Q: What surface of the target does this binder cover?

A: The target is an acetyltransferase of the GNAT family from Dielma fastidiosa. The modelled site consists mostly of loops, with part of a helix and several strand residues, and it mixes hydrophobic, polar and charged side chains. All structures and binding effects here are computed rather than measured.

Q: The target sequence is: MLIEKAVMSDLEAMSDFYYQVTTYLEATINYPGWISNVYPAKIDALNSIENNTLYVVRDGNRIAASFILNHVTEAGYNEGNWHIEAALDEMLVVHTLCVHPDYLRKGLASMMVEKAIEEAKWQGVKTVRLDVYEDNEPAMRLYERYGFKECGKADMRIGNNGPEWCILYELVLI

The starting minibinder, 72 residues long, is: MKRMMTAEEAIEHLEYLYEKAEDVPEYRKVINKYIAELKANPKDKKLLKMAQILIRTLRKGLEQMGISLKNF

Backbone model:
Amino acid sequence: MLIEKAVMSDLEAMSDFYYQVTTYLEATINYPGWISNVYPAKIDALNSIENNTLYVVRDGNRIAASFILNHVTEAGYNEGNWHIEAALDEMLVVHTLCVHPDYLRKGLASMMVEKAIEEAKWQGVKTVRLDVYEDNEPAMRLYERYGFKECGKADMRIGNNGPEWCILYELVLI
Amino acid sequence: MKRMMTAEEAIEHLEYLYEKAEDVPEYRKVINKYIAELKANPKDKKLLKMAQILIRTLRKGLEQMGISLKNF
């Protein structure tokens, strides 16, 4: 299976994929707190396709895995103990990595992480950054296996009703 | 440590996000539903927990669309 940028003809398949992933998480362990038909949903796929930042693994007419790679940070990234200084255009940020429940334990999450690193090197950025919820041990183990280092905790707070602790990770490429 | 926000805090935040979601009618629809439910059931702890999760989720989506959001 190949990792490719999504195109507009993938939009309906992405909508189905996000729905199936979010409903699975709601019935199991919903580490990211995603909500079916709200986020991630069709409109988020549309936005990232239009920005050329959505990456997918296809299996026929189905989407098996996806993430977004861009230069957008989130609340709390300013609190990181980052190993290097990097402007937004000098980093690549991993968002919304998810694997369809029918494709779990087939190495797709690892393939996506490898693709993020490859893309970051190709773009010539200094670093790859991301965050995971503090209880998401499987994700932390995955990124640590690829050499990502912890950069502290950050409160990704929702207004003044915090805290919402996430672990910040960075892979320095230079 | 996480704490439960009040219905008033949730509604204020959701009204702010509603304004920021001007071009995202899908978000506005769910925001209006939650504001109405919060006004009707301001002490429902399950509803307040879901509203906290919704706010977090909507903020992520809006930020990915390039919309600048203030800290509350």

Each trial is compared with the baseline, the best design so far. What does L54->F do in the binder's third helix?

A: The starting design has no reliable placement on the target, so L54 has no partners to name. The variant is a poorer predicted binder. Its placement is also uncertain, so contacts cannot explain why.

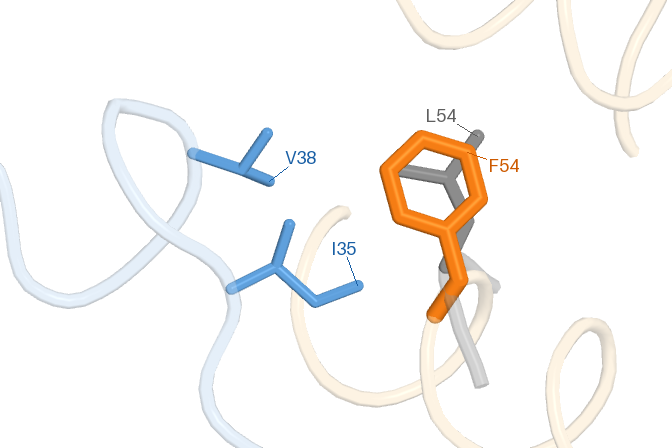
L54->F near target I35 and V38, with the old side chain gray, the new one orange and target residues blue. Throughout, dashed lines are the polar contacts of just the one model drawn; a bond that most other predictions lack is treated as absent in the text.

Q: What about Q52->R/R56->L, in the same helix?

A: Neither original residue has dependable contacts. Predicted affinity stays about the same, and the complex remains unresolved. The separate effects of the two mutations are unknown.

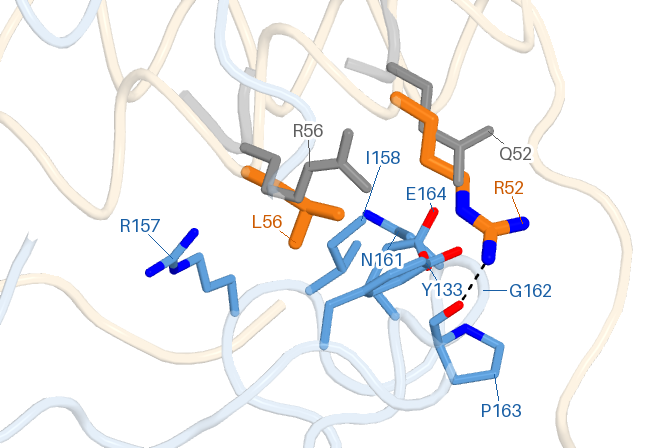
Q52->R/R56->L near target Y133, I158, P163 and E164.

Q: And K2->V?

A: K2 lies in the binder's opening loop, with no assignable partner. The mutation is expected to make little difference, and the binder still has no settled position.

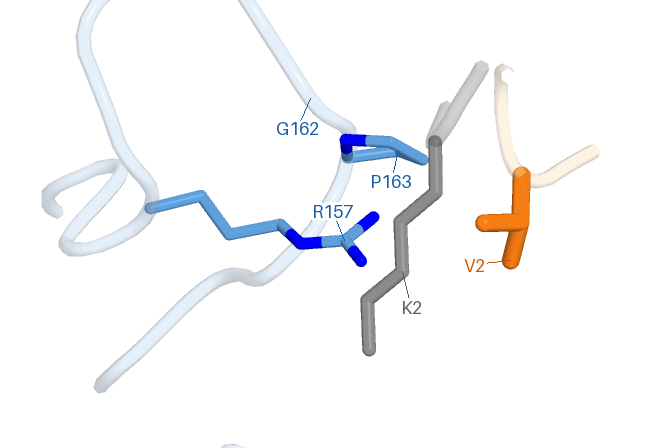
K2->V near target R157, G162 and P163.

Q: How does Y27->D fare in the second helix?

A: What Y27 touches is uncertain at this stage. Predicted affinity decreases. Trading an aromatic ring for a short acid could cost packing or helix stability, but there is no trustworthy pose to support either idea.

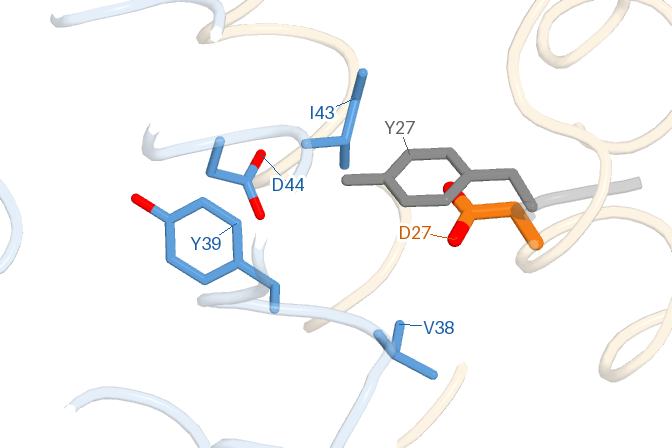
Y27->D near target V38, Y39, I43 and D44.

Q: G61->L adds a side chain to the third helix. What follows?

A: The glycine's target neighbours are likewise unknown. Predicted binding is essentially unchanged, and the added bulk leaves the docking ambiguous.

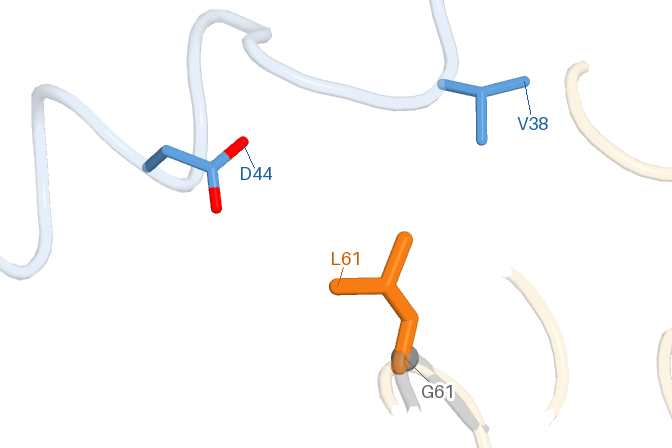
G61->L near target V38 and D44, with the old binder laid onto the new pose.

Q: What about reversing a charge in the first helix with E9->K?

A: E9 has no established contacts. The mutation is expected to be neutral. K9 makes no consistent contact with the target, which may be why its charge matters little.

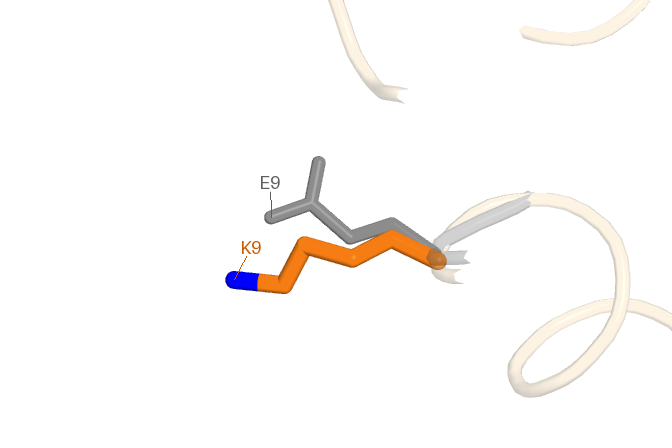
E9->K, with the old binder laid onto the new pose and no target residue close enough to draw.

Q: And H13->Q, further along that helix?

A: H13 cannot be placed against the target with confidence either. Predicted affinity holds level, and Q13 only grazes target N161. The starting design remains the baseline.

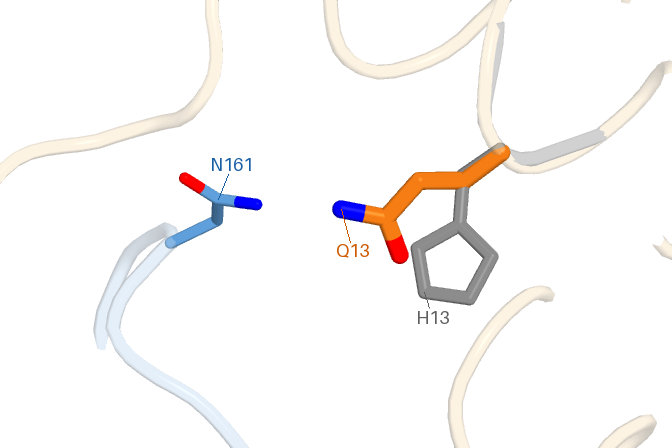
H13->Q near target N161, with the old binder laid onto the new pose.

Q: What happens with T57->N in the third helix?

A: T57 has no defined partners. The variant is a far better predicted binder and becomes the baseline. N57 hydrogen bonds to the backbone of target G33 and rests against target Y39. Asparagine's amide reaches further than threonine's hydroxyl, so it plausibly anchors the helix to exposed loop backbone.

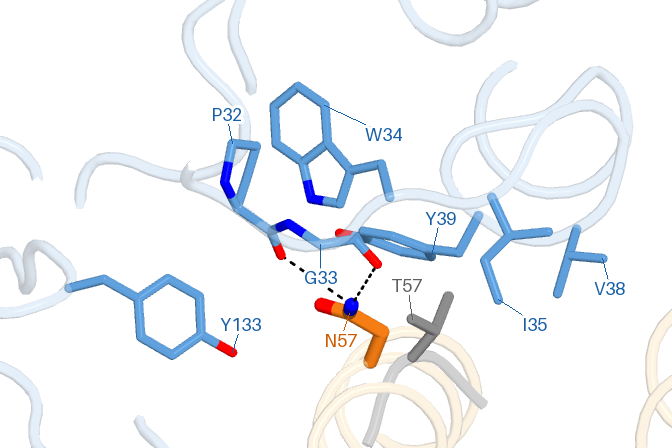
T57->N near target G33, W34, I35 and Y39.

Q: On that baseline, what does E63->R do?

A: E63, also in the third helix, sits close to target E74, acid beside acid. Predicted affinity increases greatly, and the mutation is carried forward. R63 packs against target E74, forms a salt bridge with it and hydrogen bonds to the backbone of target T73. Replacing repulsion with attraction is the likely reason.

Other contacts shift too. Binder Q52, R56 and K60 gain hydrogen bonds to target E164, the G33 backbone and H95, respectively, while binder R56 gives up salt bridges to target E74 and D131.

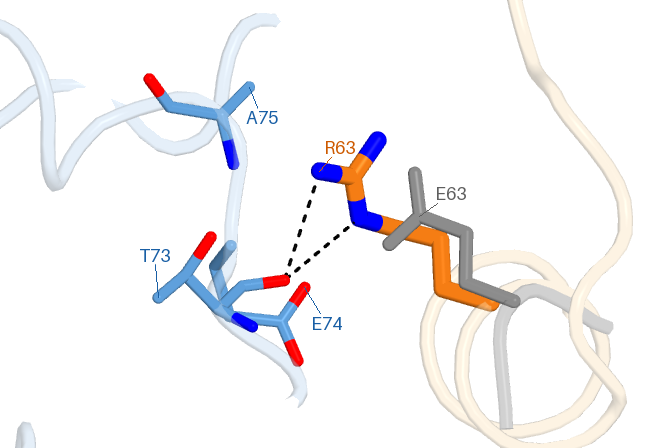
E63->R near target T73, E74 and A75.

Q: What about I53->F/K60->R, both in that helix?

A: I53 lies against target I35. K60 touches target Y39, hydrogen bonds to target H95 and pairs with target E74. The double mutant is expected to be a stronger binder and becomes the baseline.

F53 spreads across target G33, I35, Y133 and E164. R60 loses target H95 but forms salt bridges with both E74 and D131, and binder K49 now engages target Y133 and E164. The ring probably fills more space while the broad guanidinium group spans neighbouring acids, but neither mutation can be credited alone.

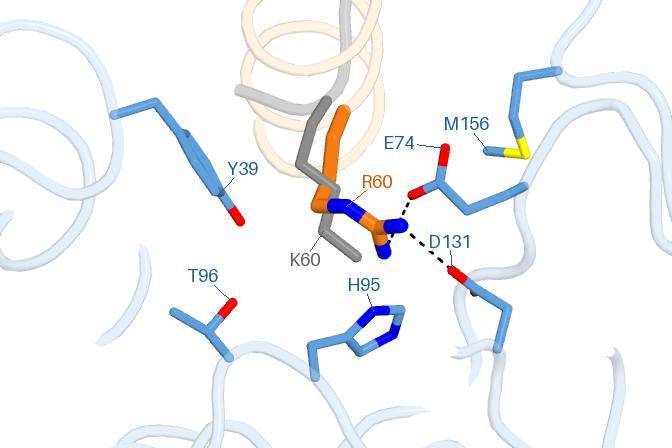
K60->R near target Y39, E74, H95 and D131.

Q: What does F72->V do at the binder's tail?

A: F72 leans on target I158 and shares a backbone hydrogen bond with target R157. The mutation is expected to hurt. V72 only brushes target R157 and G159, which suggests that the larger side chain holds the tail where its backbone can pair with the loop.

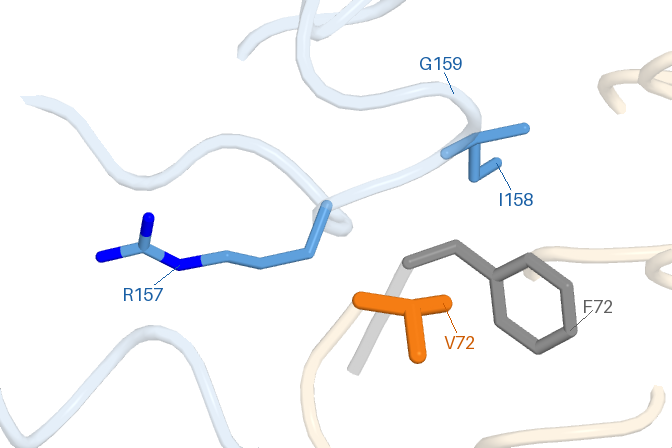
F72->V near target R157, I158 and G159.

Q: And Q64->H, late in the third helix?

A: Q64 hydrogen bonds to target N70 and H95, packs against target V72, and bonds to target N47 through a backbone contact. Predicted affinity hardly moves, so glutamine stays. H64 keeps these contacts except the bond to N70, while binder M65 loses touch with target I43. Histidine seems to supply enough of the same polar chemistry.

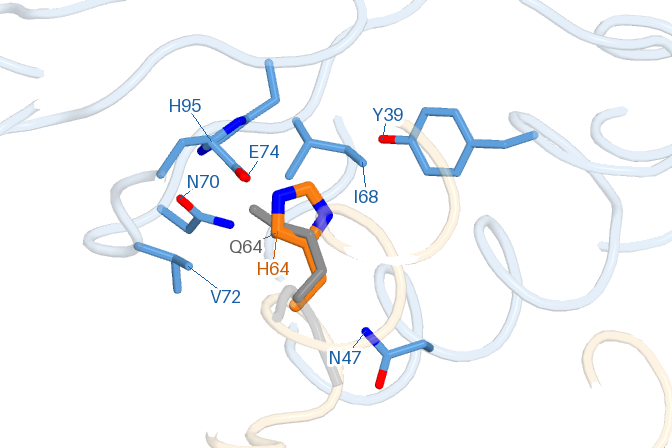
Q64->H near target N47, N70, V72 and H95.

Q: How does R3->K/R56->M compare?

A: R3, in the opening loop, touches target P163. R56 hydrogen bonds to the backbone of target P32, lies along target Y133 and M156, and forms a salt bridge with target E164. This variant is expected to be a weaker binder.

K3 moves to target N161, M56 merely skims target Y133, I158 and E164, and binder Q52 and F53 lose some packing. Methionine cannot replace arginine's polar bonds, which is a plausible cause, though the trial does not separate the mutations.

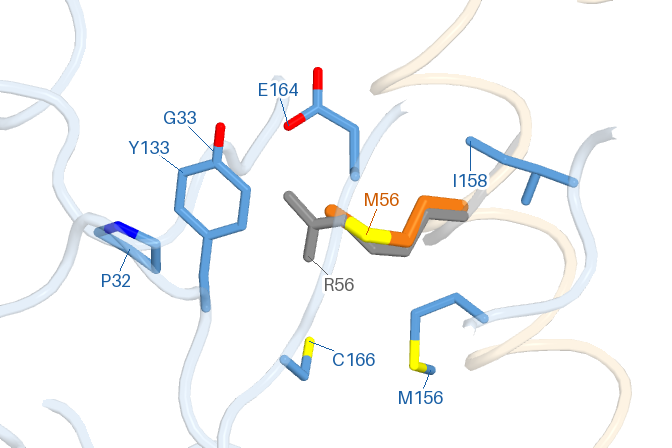
R56->M near target P32, Y133, M156 and E164.

Q: What about N71->H in the tail?

A: N71 rests against target R157. Predicted affinity decreases sharply. H71 still touches that arginine, so the local contacts do not explain the drop. Further away, binder M5 leaves target P163, and binder K49 and Q52 lose their polar links to target E164, perhaps because the binder sits differently.

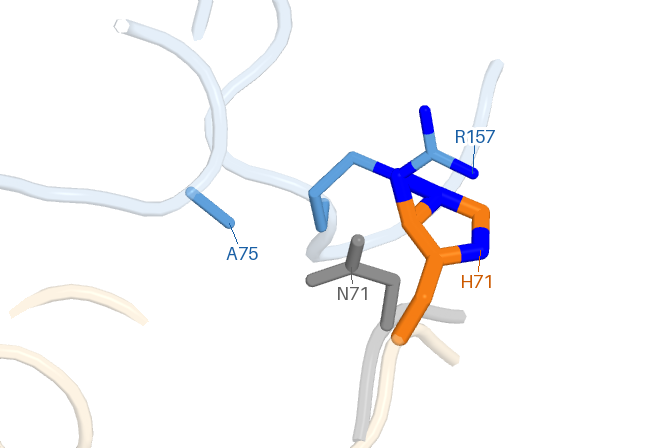
N71->H near target A75 and R157.

Q: And Y34->N, in the second helix?

A: Binder Y34 makes only glancing contact with target I35. The variant is a far poorer predicted binder. N34 has no persistent target partner, and among other shifts, binder M5 and Q52 come away from target P163. The lost direct contact seems too small to account for this, so the tyrosine may instead support the binder's own fold.

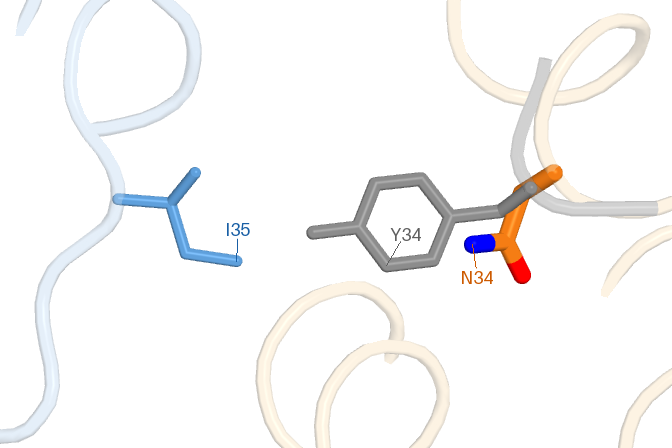
Y34->N near target I35.

Q: What comes of R3->D/F53->Y?

A: R3 touches target P163, and F53 covers target G33, I35, Y133 and E164. Predicted affinity is about the same, and the baseline stands. D3 makes no lasting contact and Y53 retains only target G33, while binder R60 gains a hydrogen bond to target Y133. That bond might offset the losses, but the contacts do not clearly explain the tie.

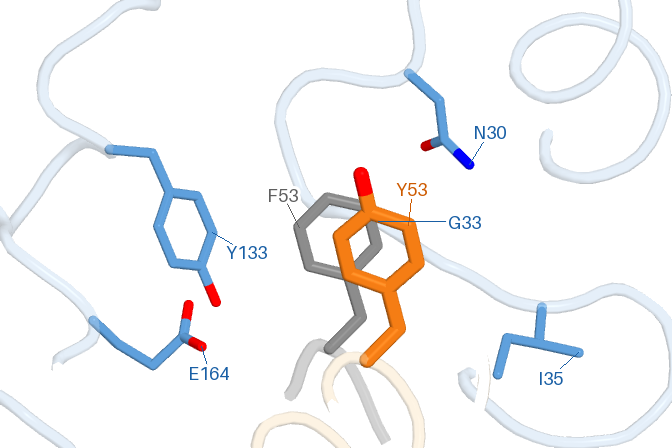
F53->Y near target G33, I35, Y133 and E164.

Q: Which design ranks best overall?

A: The one carrying I53->F/T57->N/K60->R/E63->R. It is a far better predicted binder than the start, with a confidently modelled interface. Its sequence is: MKRMMTAEEAIEHLEYLYEKAEDVPEYRKVINKYIAELKANPKDKKLLKMAQFLIRNLRRGLRQMGISLKNF

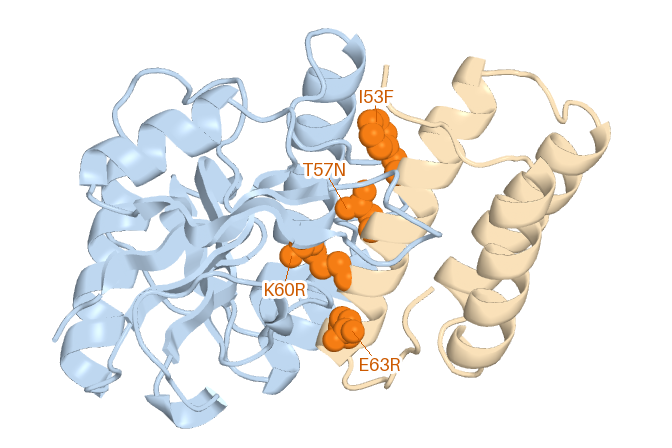
The whole final complex, with the target pale blue, the binder pale orange and side chains that differ from the start as orange spheres.

Q: So what does this target want from a binder?

A: The predictions favor an interface carried by the binder's third helix. The clearest preferences are asparagine at 57, to bond with target loop backbone, and arginine rather than an acid at 63, beside target E74. In the final model R63 packs against target E74 and A75, while R60 supplies the salt bridges to target E74 and D131. An aromatic ring at 53 and arginine at 60 are favored as a pair. Arginine at 56 appears useful in this pose, and position 64 accepts glutamine or histidine.

Outside that helix, the predictions favor keeping binder N71 and F72 against target R157 and I158, along with the tyrosines at binder positions 27 and 34. They argue against histidine at 71, a small side chain at 72, and short polar replacements for those tyrosines, even where the ring scarcely reaches the target.